The target was a (2Fe-2S)-binding protein from Campylobacterota.

Target sequence: MTMEEIGKLKSDYIVCECYEVTFGDILEAIDNGCDTIEAIVHETLASYGCELCQSRMIDNNKDREVHLDEILEYAKEKEYV

Starting antibody Fv, with each chain numbered sequentially: VH: EVQLVESGAEVKKPGSSVKVSCKASGGSFSYDVFSWVRQAPGQGLEWMGGILFLWGTANYAQKFQGRVTITADRSTSTVYMELSGLRSEDTAVYYCARISPGQAGGGFDLWGRGTLVTVSS VL: QSVLTQPPSASGTPGQRVTISCSGSSSNIGGKPFYWYQQLPGTAPKLLIYRDDKRPSGVPDRFSGSKSGTSASLAISGLRSEDEADYYCATLLSRFLRQVFGGGTKLTVL

Backbone model:
């Protein structure tokens, strides 16, 4: 998913299914100081037990539309712009 | 049959510590999150803290920070809660409960029967 | 100050429909999922409703949940004497899916 497409996601869009972690949950964690994938997982349980949403490299078959690595990259670019 | 069994009831003196165990059986618990929730007589449910079973990372309610320690032993599928500096208001039933990935969307879908800890002089 | 406020009691007669409210005290609760737990006398809590309106296997469809903004509601239709229990709402907060419980509602079936 492109950075423009990520910017259009609704806050209730489910990114990680095992614990039903939403885009809004992940952004809130990042806003509260989570700046690594591990910190996001510990704060939200994103990808805990269901790792396909964690990164584009883990999701070889593209079973997920967006991943934690992409969302973190999006958030970091927004903070520097 | 998946179940959680807490250790038996205890009577403690003020200022002492208690360590309660919660044994999980009948399933795989690696990616479960375990929590301790207590209930004083006639009162509501109070979340004390939780632990990522596989990683051993714990987090605590601010009220209990510094007095509570939650640990996990993966070899025995057992979670522990230790509460120090006991006072009479710590008299409660202590429950362990778990959240499992892909089930009940983050709800505590499995609870132990609870264990009574009584603090009296 | 409780983050989630419930009425301390509710009552109904068999066959009646009753509702139990749960009001969040903060706007940051508005995006969070709500849960309901039933606690029968002398027993551990049991998950009744998860993520606002879903029922676990084995929970009768006469139990239903709903959410509006920062508030949630549990509805029980066809009230039965075995529904006499304490009912707790809860929501997830940050860090390890930490729960915050409402103060509970004692339901009496007359």
């Amino acid at each position: 998913m492109t950075m423009e497409e990520i910017g259009k996601l609704k806050s209730d869009y489910i990114v990680c299914e095992c614990y039903e972690v939403t885009f809004g949950d992940i952004l809130e964690a990042i806003d509260n100081g989570c700046d690594t994938i591990e910190a996001i997982v510990h704060e939200t349980l994103a990808s805990y037990g269901c790792e396909l949403c964690q990164s584009r490299m883990i999701d070889n078959n593209k079973d997920r539309e967006v991943h934690l690595d992409e969302i973190l990259e999006y958030a970091k670019e927004k903070e520097y712009v | 049959e998946v179940q959680l069994v807490e250790s038996g009831a205890e009577v403690k003196k003020p200022g002492s510590s208690v360590k309660v165990s919660c044994k999980a059986s009948g399933g795989s618990f690696s990616y479960d999150v375990f929590s301790w929730v207590r209930q004083a007589p006639g009162q509501g449910l109070e979340w004390m803290g939780g632990i990522l079973f596989l990683w051993g990372t714990a987090n605590y309610a601010q009220k209990f920070q510094g007095r509570v320690t939650i640990t996990a032993d993966r070899s025995t599928s057992t979670v522990y809660m230790e509460l120090s500096g006991l006072r009479s208001e710590d008299t409660a039933v202590y429950y362990c409960a778990r959240i499992s990935p892909g089930q009940a969307g983050g709800g505590f879908d499995l609870w132990g029967r609870g264990t009574l800890v009584t603090v009296s002089s | 100050q409780s983050v989630l406020t419930q009425p301390p009691s509710a009552s109904g007669t068999p066959g009646q429909r009753v509702t139990i409210s749960c009001s969040g005290s903060s706007s940051n609760i508005g995006g969070k999922p709500f849960y309901w737990y039933q606690q029968l006398p002398g027993t551990a809590p049991k998950l009744l409703i998860y993520r606002d309106d879903k029922r676990p296997s084995g929970v009768p469809d006469r139990f239903s949940g709903s959410k509006s903004g920062t508030s949630a509601s549990l509805a029980i239709s066809g009230l039965r004497s075995e529904d006499e229990a304490d009912y707790y709402c809860a929501t997830l907060l940050s860090r390890f899916l930490r729960q915050v419980f409402g103060g509970g509602t004692k339901l009496t079936v007359l």

Every structure and binding outcome below was predicted by computation, and none was measured.

## Round 1: light Tyr50

Light Tyr50, a framework residue with no consistent target contact, was changed to Lys. Predicted binding was essentially unchanged, and the starting design was retained. The lysine made no lasting contact either, which probably explains the indifference.

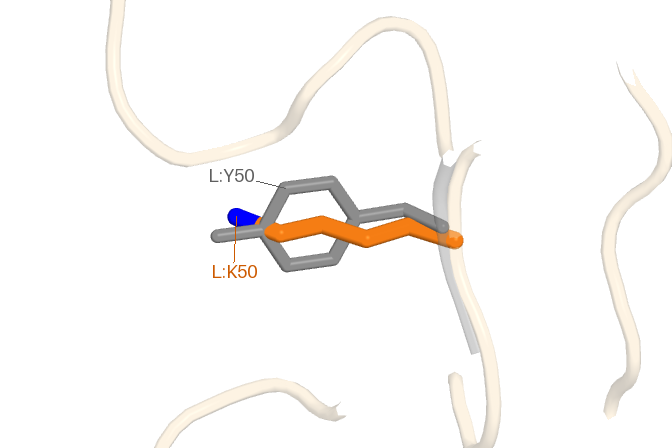
Light Tyr50 to Lys, with the old side chain gray and the new one orange; target residues, blue in the close-ups, are too distant to appear here. The close-ups each come from a single predicted structure, whose polar contacts are dashed; a bond that most other predictions lack is treated as absent in the text.

## Round 2: heavy Leu52 and Gly102

Heavy Leu52 to Met was paired with heavy Gly102 to Asn. The leucine had rested against target Leu45 and Tyr48, while the glycine formed a backbone-to-backbone hydrogen bond with target Cys18.

The result was expected to be a stronger binder and became the best design so far. Met52 kept both hydrophobic partners, and Asn102 kept the bond while also settling against Cys18. That extra contact may have helped, though neither substitution was tested alone.

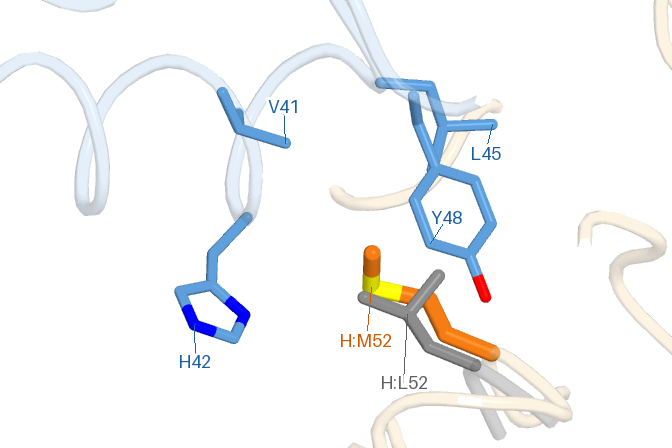
Heavy Leu52 to Met beside target Val41, His42, Leu45 and Tyr48.

## Round 3: heavy Leu54 and Gly106, light Tyr50

This round combined heavy Leu54 to Phe, heavy Gly106 to Gln and light Tyr50 to Lys. Leu54 had a backbone hydrogen bond to target Tyr48, Gly106 only grazed target Tyr19, and Tyr50 had no regular partner.

Predicted binding improved, and all three were carried forward. Phe54 kept the bond and laid its ring against Tyr48. Gln106 leaned on Tyr19 and hydrogen-bonded to the backbone of target Tyr19 and Thr44, which its long amide side chain is suited to reach. Lys50 again found no partner, so the heavy substitutions were the likelier contributors.

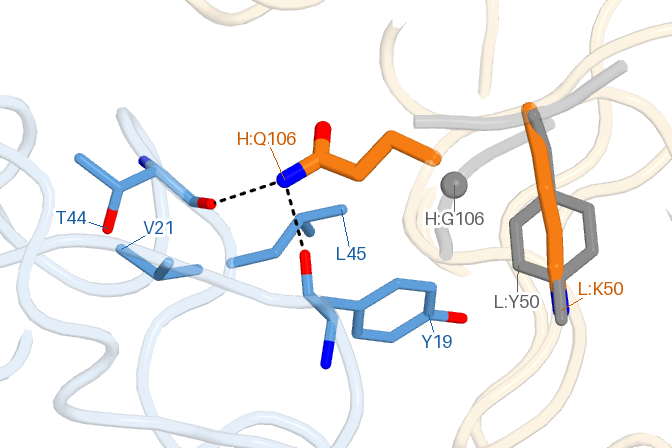
Heavy Gly106 to Gln and light Tyr50 to Lys, with target Tyr19, Val21, Thr44 and Leu45.

## Round 4: heavy Trp55, light Gly31 and Asp53

Heavy Trp55 to Leu came with light Gly31 to Asp and light Asp53 to Asn. The tryptophan, in CDR-H2, had spanned target Glu38, Val41, His42 and Tyr48; neither light residue reliably reached the target.

Predicted binding fell sharply, and the variant was dropped. Leu55 touched only Tyr48, the light positions stayed unengaged, and CDR-H3 lost contacts with target Cys18 and Tyr19. Leucine was probably too small to replace the indole ring, although the other substitutions may have contributed.

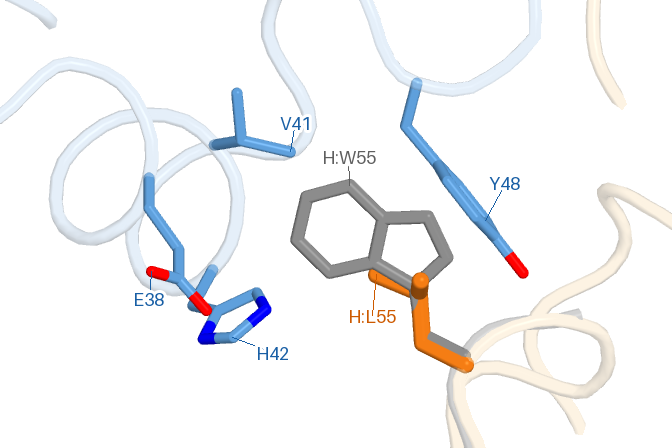
Heavy Trp55 to Leu near target Glu38, Val41, His42 and Tyr48.

## Round 5: heavy Asp32 and Ser100, light Ser94

The substitutions were heavy Asp32 to Tyr, heavy Ser100 to Ile and light Ser94 to Glu. Asp32 had brushed target Tyr19 and Tyr48, Ser100 had brushed target Cys18 and Tyr19, and Ser94 hydrogen-bonded to target Glu28.

This design was expected to be a much weaker binder and was set aside. Tyr32 gained a backbone hydrogen bond to Tyr48, but Ile100 made no stable contact and Glu94 sat against Glu28. Repulsion between the two carboxylates plausibly accounted for part of the loss.

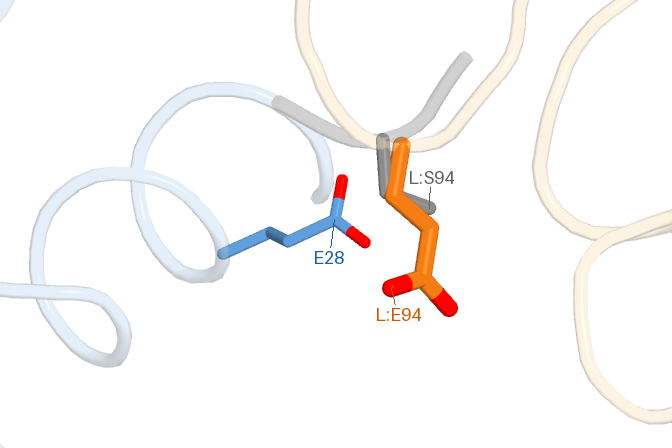
Light Ser94 to Glu next to target Glu28.

## Round 6: heavy Val33, light Ser94

Heavy Val33, nestled against target Leu45 and Tyr48, became Leu. Light Ser94, the partner of target Glu28, became Gly.

Predicted binding was greatly reduced, so neither was kept. Leu33 only skimmed target Tyr19 and Leu45, and Gly94 lost the Glu28 bond. Light Lys32 also lost its salt bridge to target Asp25. A poorer fit for the longer leucine and removal of the serine hydroxyl could both have mattered.

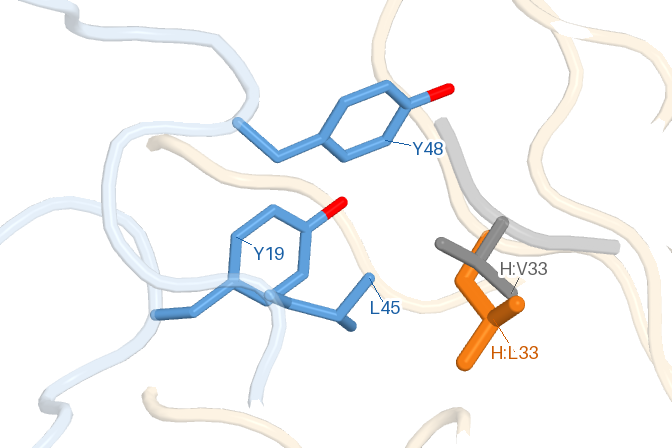
Heavy Val33 to Leu among target Tyr19, Leu45 and Tyr48.

## Round 7: heavy Phe53, Ser100 and Asn102

The heavy chain received Phe53 to Gly, Ser100 to Ala and Asn102 to Thr. Phe53 had a backbone hydrogen bond to target Tyr48, Ser100 lightly touched target Cys18 and Tyr19, and Asn102 both bonded to and lay against Cys18.

A far weaker binder was predicted, and the best design so far stood. Gly53 and Thr102 preserved the backbone bonds, but Thr102 no longer fitted against Cys18, and Ala100 only grazed Tyr19. These modest differences hardly explain so large a drop; glycine may also have loosened CDR-H2.

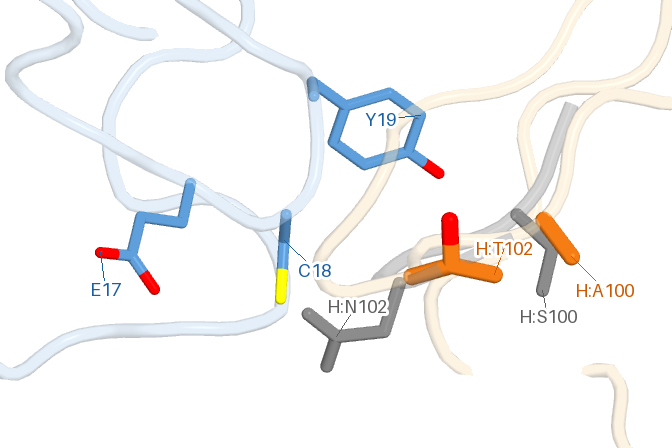
Heavy Asn102 to Thr and Ser100 to Ala, with target Glu17, Cys18 and Tyr19.

## Round 8: heavy Ile99

Heavy Ile99 to Met altered a CDR-H3 residue that pressed against target Tyr19 and made a backbone hydrogen bond to it.

This one substitution reduced predicted binding substantially and was discarded. Met99 still touched Tyr19 but lost the bond, while heavy Asn102 lost its close fit with target Cys18 and heavy Gln106 its bond to target Thr44. The stiffer, beta-branched isoleucine may have positioned the whole loop.

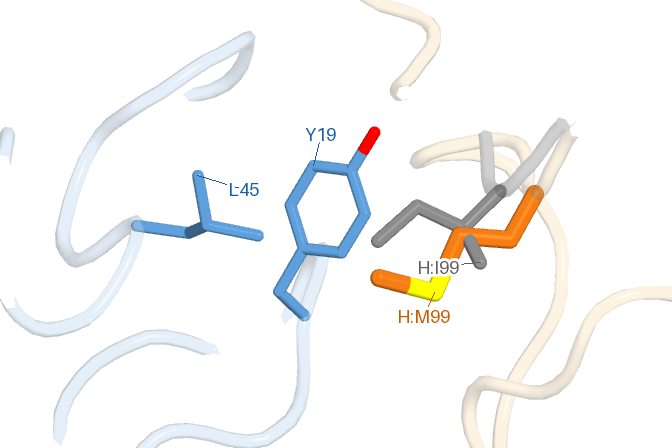
Heavy Ile99 to Met near target Tyr19 and Leu45.

## Round 9: heavy Ser100 and Asn102

Heavy Ser100 to Asn was combined with heavy Asn102 to Ser. Ser100 had lain at the fringe of target Cys18 and Tyr19, with Asn102 held against Cys18.

The variant was expected to bind far more weakly and went no further. Its placement on the target was too uncertain to read contacts from, leaving the cause unknown.

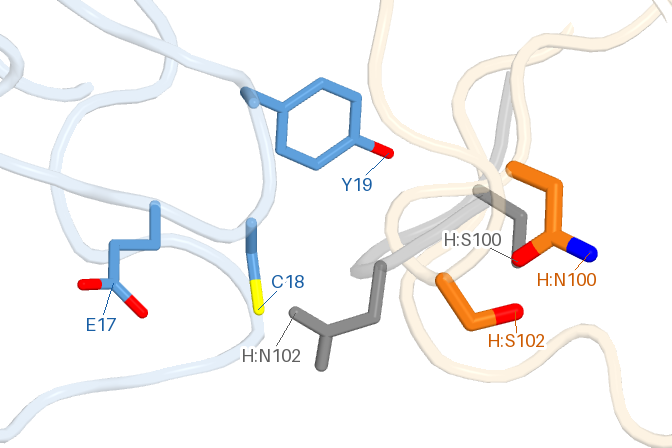
Heavy Asn102 to Ser and Ser100 to Asn, with target Glu17, Cys18 and Tyr19.

## Round 10: heavy Asn59

Heavy Asn59, a CDR-H2 residue in glancing contact with target His42, was changed to Ser.

Predicted binding was reduced, and the asparagine stayed. Ser59 had no consistent contact, heavy Ile99 lost its bond to target Tyr19, and heavy Pro101 slipped from target Cys18. The local contacts do not explain these changes in another loop.

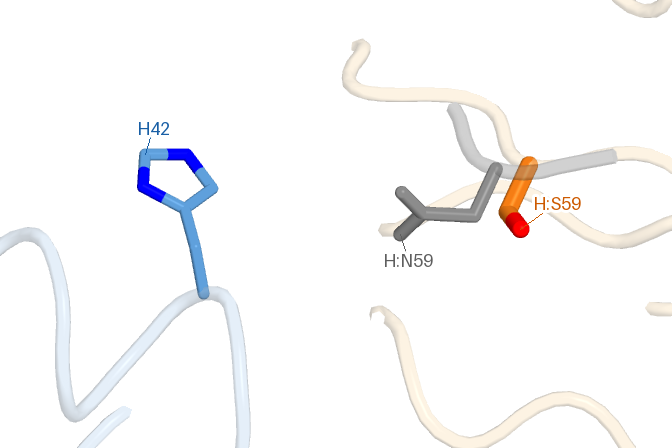
Heavy Asn59 to Ser near target His42.

## Round 11: heavy Phe53, light Arg51

Heavy Phe53 to Tyr accompanied light Arg51 to Lys. Phe53 had its backbone bond to target Tyr48, while Arg51 lay against target Glu20, forming a salt bridge and a hydrogen bond to its backbone.

The pair was expected to give a weaker binder and was not adopted. Tyr53 kept its bond. Lys51 kept the salt bridge but not the hydrogen bond, and heavy Gln106 lost both of its bonds. Arginine's additional donors may have been useful, though the later best design managed without that Glu20 backbone bond.

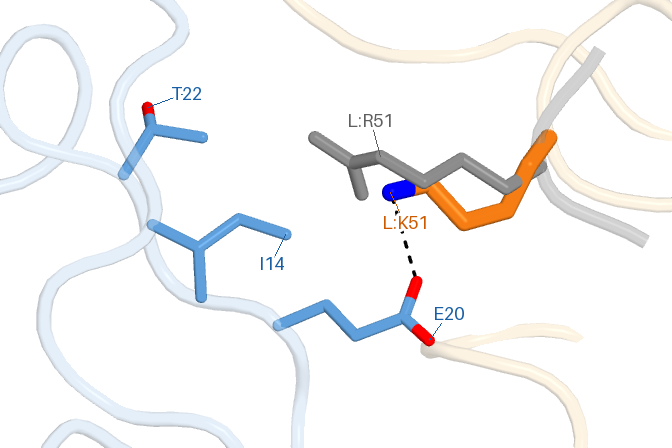
Light Arg51 to Lys with target Ile14, Glu20 and Thr22.

## Round 12: light Leu97

Light Leu97 to Phe enlarged a CDR-L3 residue that rested on target Thr44 and Leu45.

Predicted binding improved, making this the best design so far. Phe97 stayed against Leu45 and gained a backbone-to-backbone hydrogen bond with target Glu43, although the Thr44 contact lapsed. The ring probably seated the loop where the two main chains could pair.

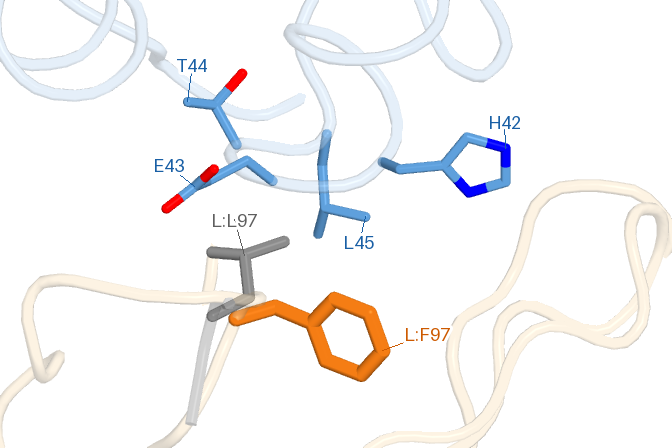
Light Leu97 to Phe beside target His42, Glu43, Thr44 and Leu45.

## Round 13: light Phe96

Light Phe96, which lay against target Glu43 and shared a backbone-to-backbone hydrogen bond with it, became Pro.

Predicted binding dropped steeply, and Phe96 was retained. Pro96 still touched Glu43, but the backbone bonds from both light 96 and 97 disappeared. Proline lacks an amide hydrogen and restricts the main chain, either of which could have disrupted the pairing.

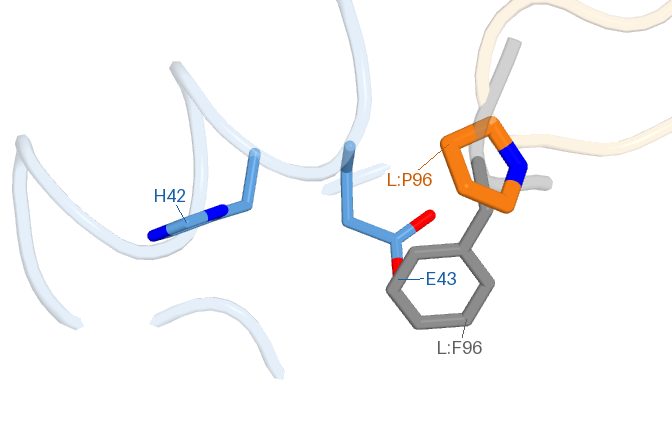
Light Phe96 to Pro near target His42 and Glu43.

## Round 14: heavy Trp55, light Arg95

Heavy Trp55 to Leu returned, now with light Arg95 to Gly. Trp55 had covered target Glu38, Val41, His42 and Tyr48, while Arg95 touched target Asn32 and formed a salt bridge with target Glu43.

A weaker binder was expected, and both substitutions were left behind. Leu55 again reached only Tyr48. Gly95 offered a backbone hydrogen bond to Glu43 in place of the salt bridge, and light Phe97 lost its own bond there. Both the lost ring and the lost charge were plausible costs.

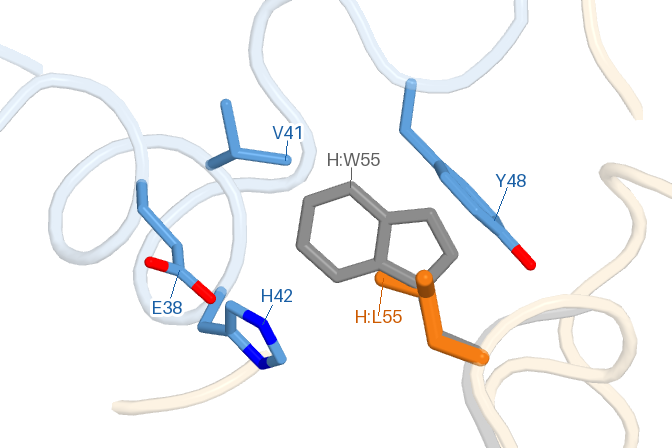
Heavy Trp55 to Leu, with target Glu38, Val41, His42 and Tyr48.

## Round 15: heavy Thr57

Heavy Thr57 to Ser removed a methyl group from a residue that touched and hydrogen-bonded to target His42.

Predicted binding stayed about level, so the threonine remained. Ser57 kept the hydrogen bond without the close packing, suggesting that the methyl added little.

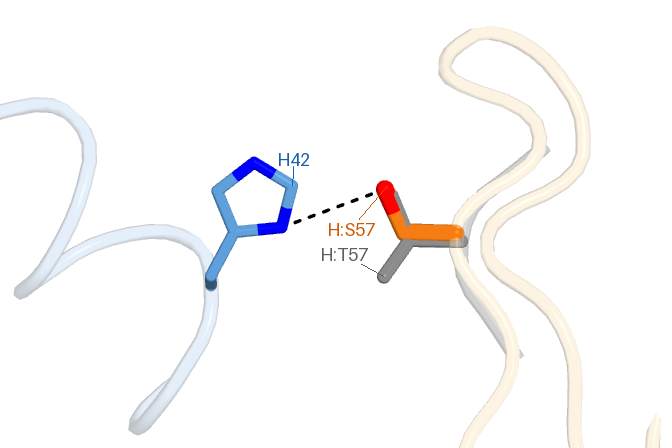
Heavy Thr57 to Ser next to target His42.

## What the predictions favor

The overall best design came from round 12 and was expected to be a much stronger binder than the start, with a confidently modelled interface. It carried heavy Leu52 to Met, Leu54 to Phe, Gly102 to Asn and Gly106 to Gln, plus light Tyr50 to Lys and Leu97 to Phe.

Final sequence: VH: EVQLVESGAEVKKPGSSVKVSCKASGGSFSYDVFSWVRQAPGQGLEWMGGIMFFWGTANYAQKFQGRVTITADRSTSTVYMELSGLRSEDTAVYYCARISPNQAGQGFDLWGRGTLVTVSS VL: QSVLTQPPSASGTPGQRVTISCSGSSSNIGGKPFYWYQQLPGTAPKLLIKRDDKRPSGVPDRFSGSKSGTSASLAISGLRSEDEADYYCATLLSRFFRQVFGGGTKLTVL

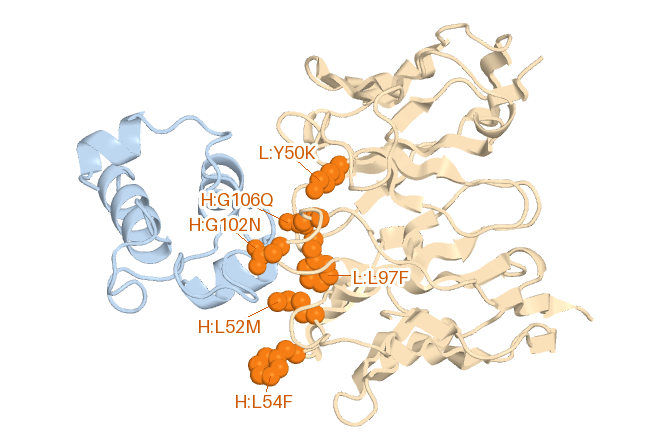
The final complex, with the target pale blue, the binder pale orange and the side chains that differ from the start as orange spheres.

The predictions favored hydrophobic and aromatic cover for the target surface formed by Val41, His42, Leu45 and Tyr48, supplied by heavy Tyr31, Val33, Met52, Phe54 and Trp55 and light Phe97. Beside target His42, either small hydroxyl residue served at heavy 57. Around target Cys18 and Tyr19, they favored a CDR-H3 with branched Ile99, Pro101, and amides at 102 and 106.

The target's acidic residues were matched by positive light-chain partners: Lys32 for Asp25 and Glu28, Arg51 for Glu20, and Arg95 for Glu43. Glu43 also paired with the backbone of light 96 and 97.

The clearest things to avoid, each tested alone, were Met at heavy 99, Pro at light 96 and, less severely, Ser at heavy 59. Combined substitutions also argued, with less certainty, against shrinking heavy Trp55, enlarging heavy Val33, replacing heavy Ser100 or Asn102, giving up either light arginine at the interface, or placing a negative charge beside target Glu28.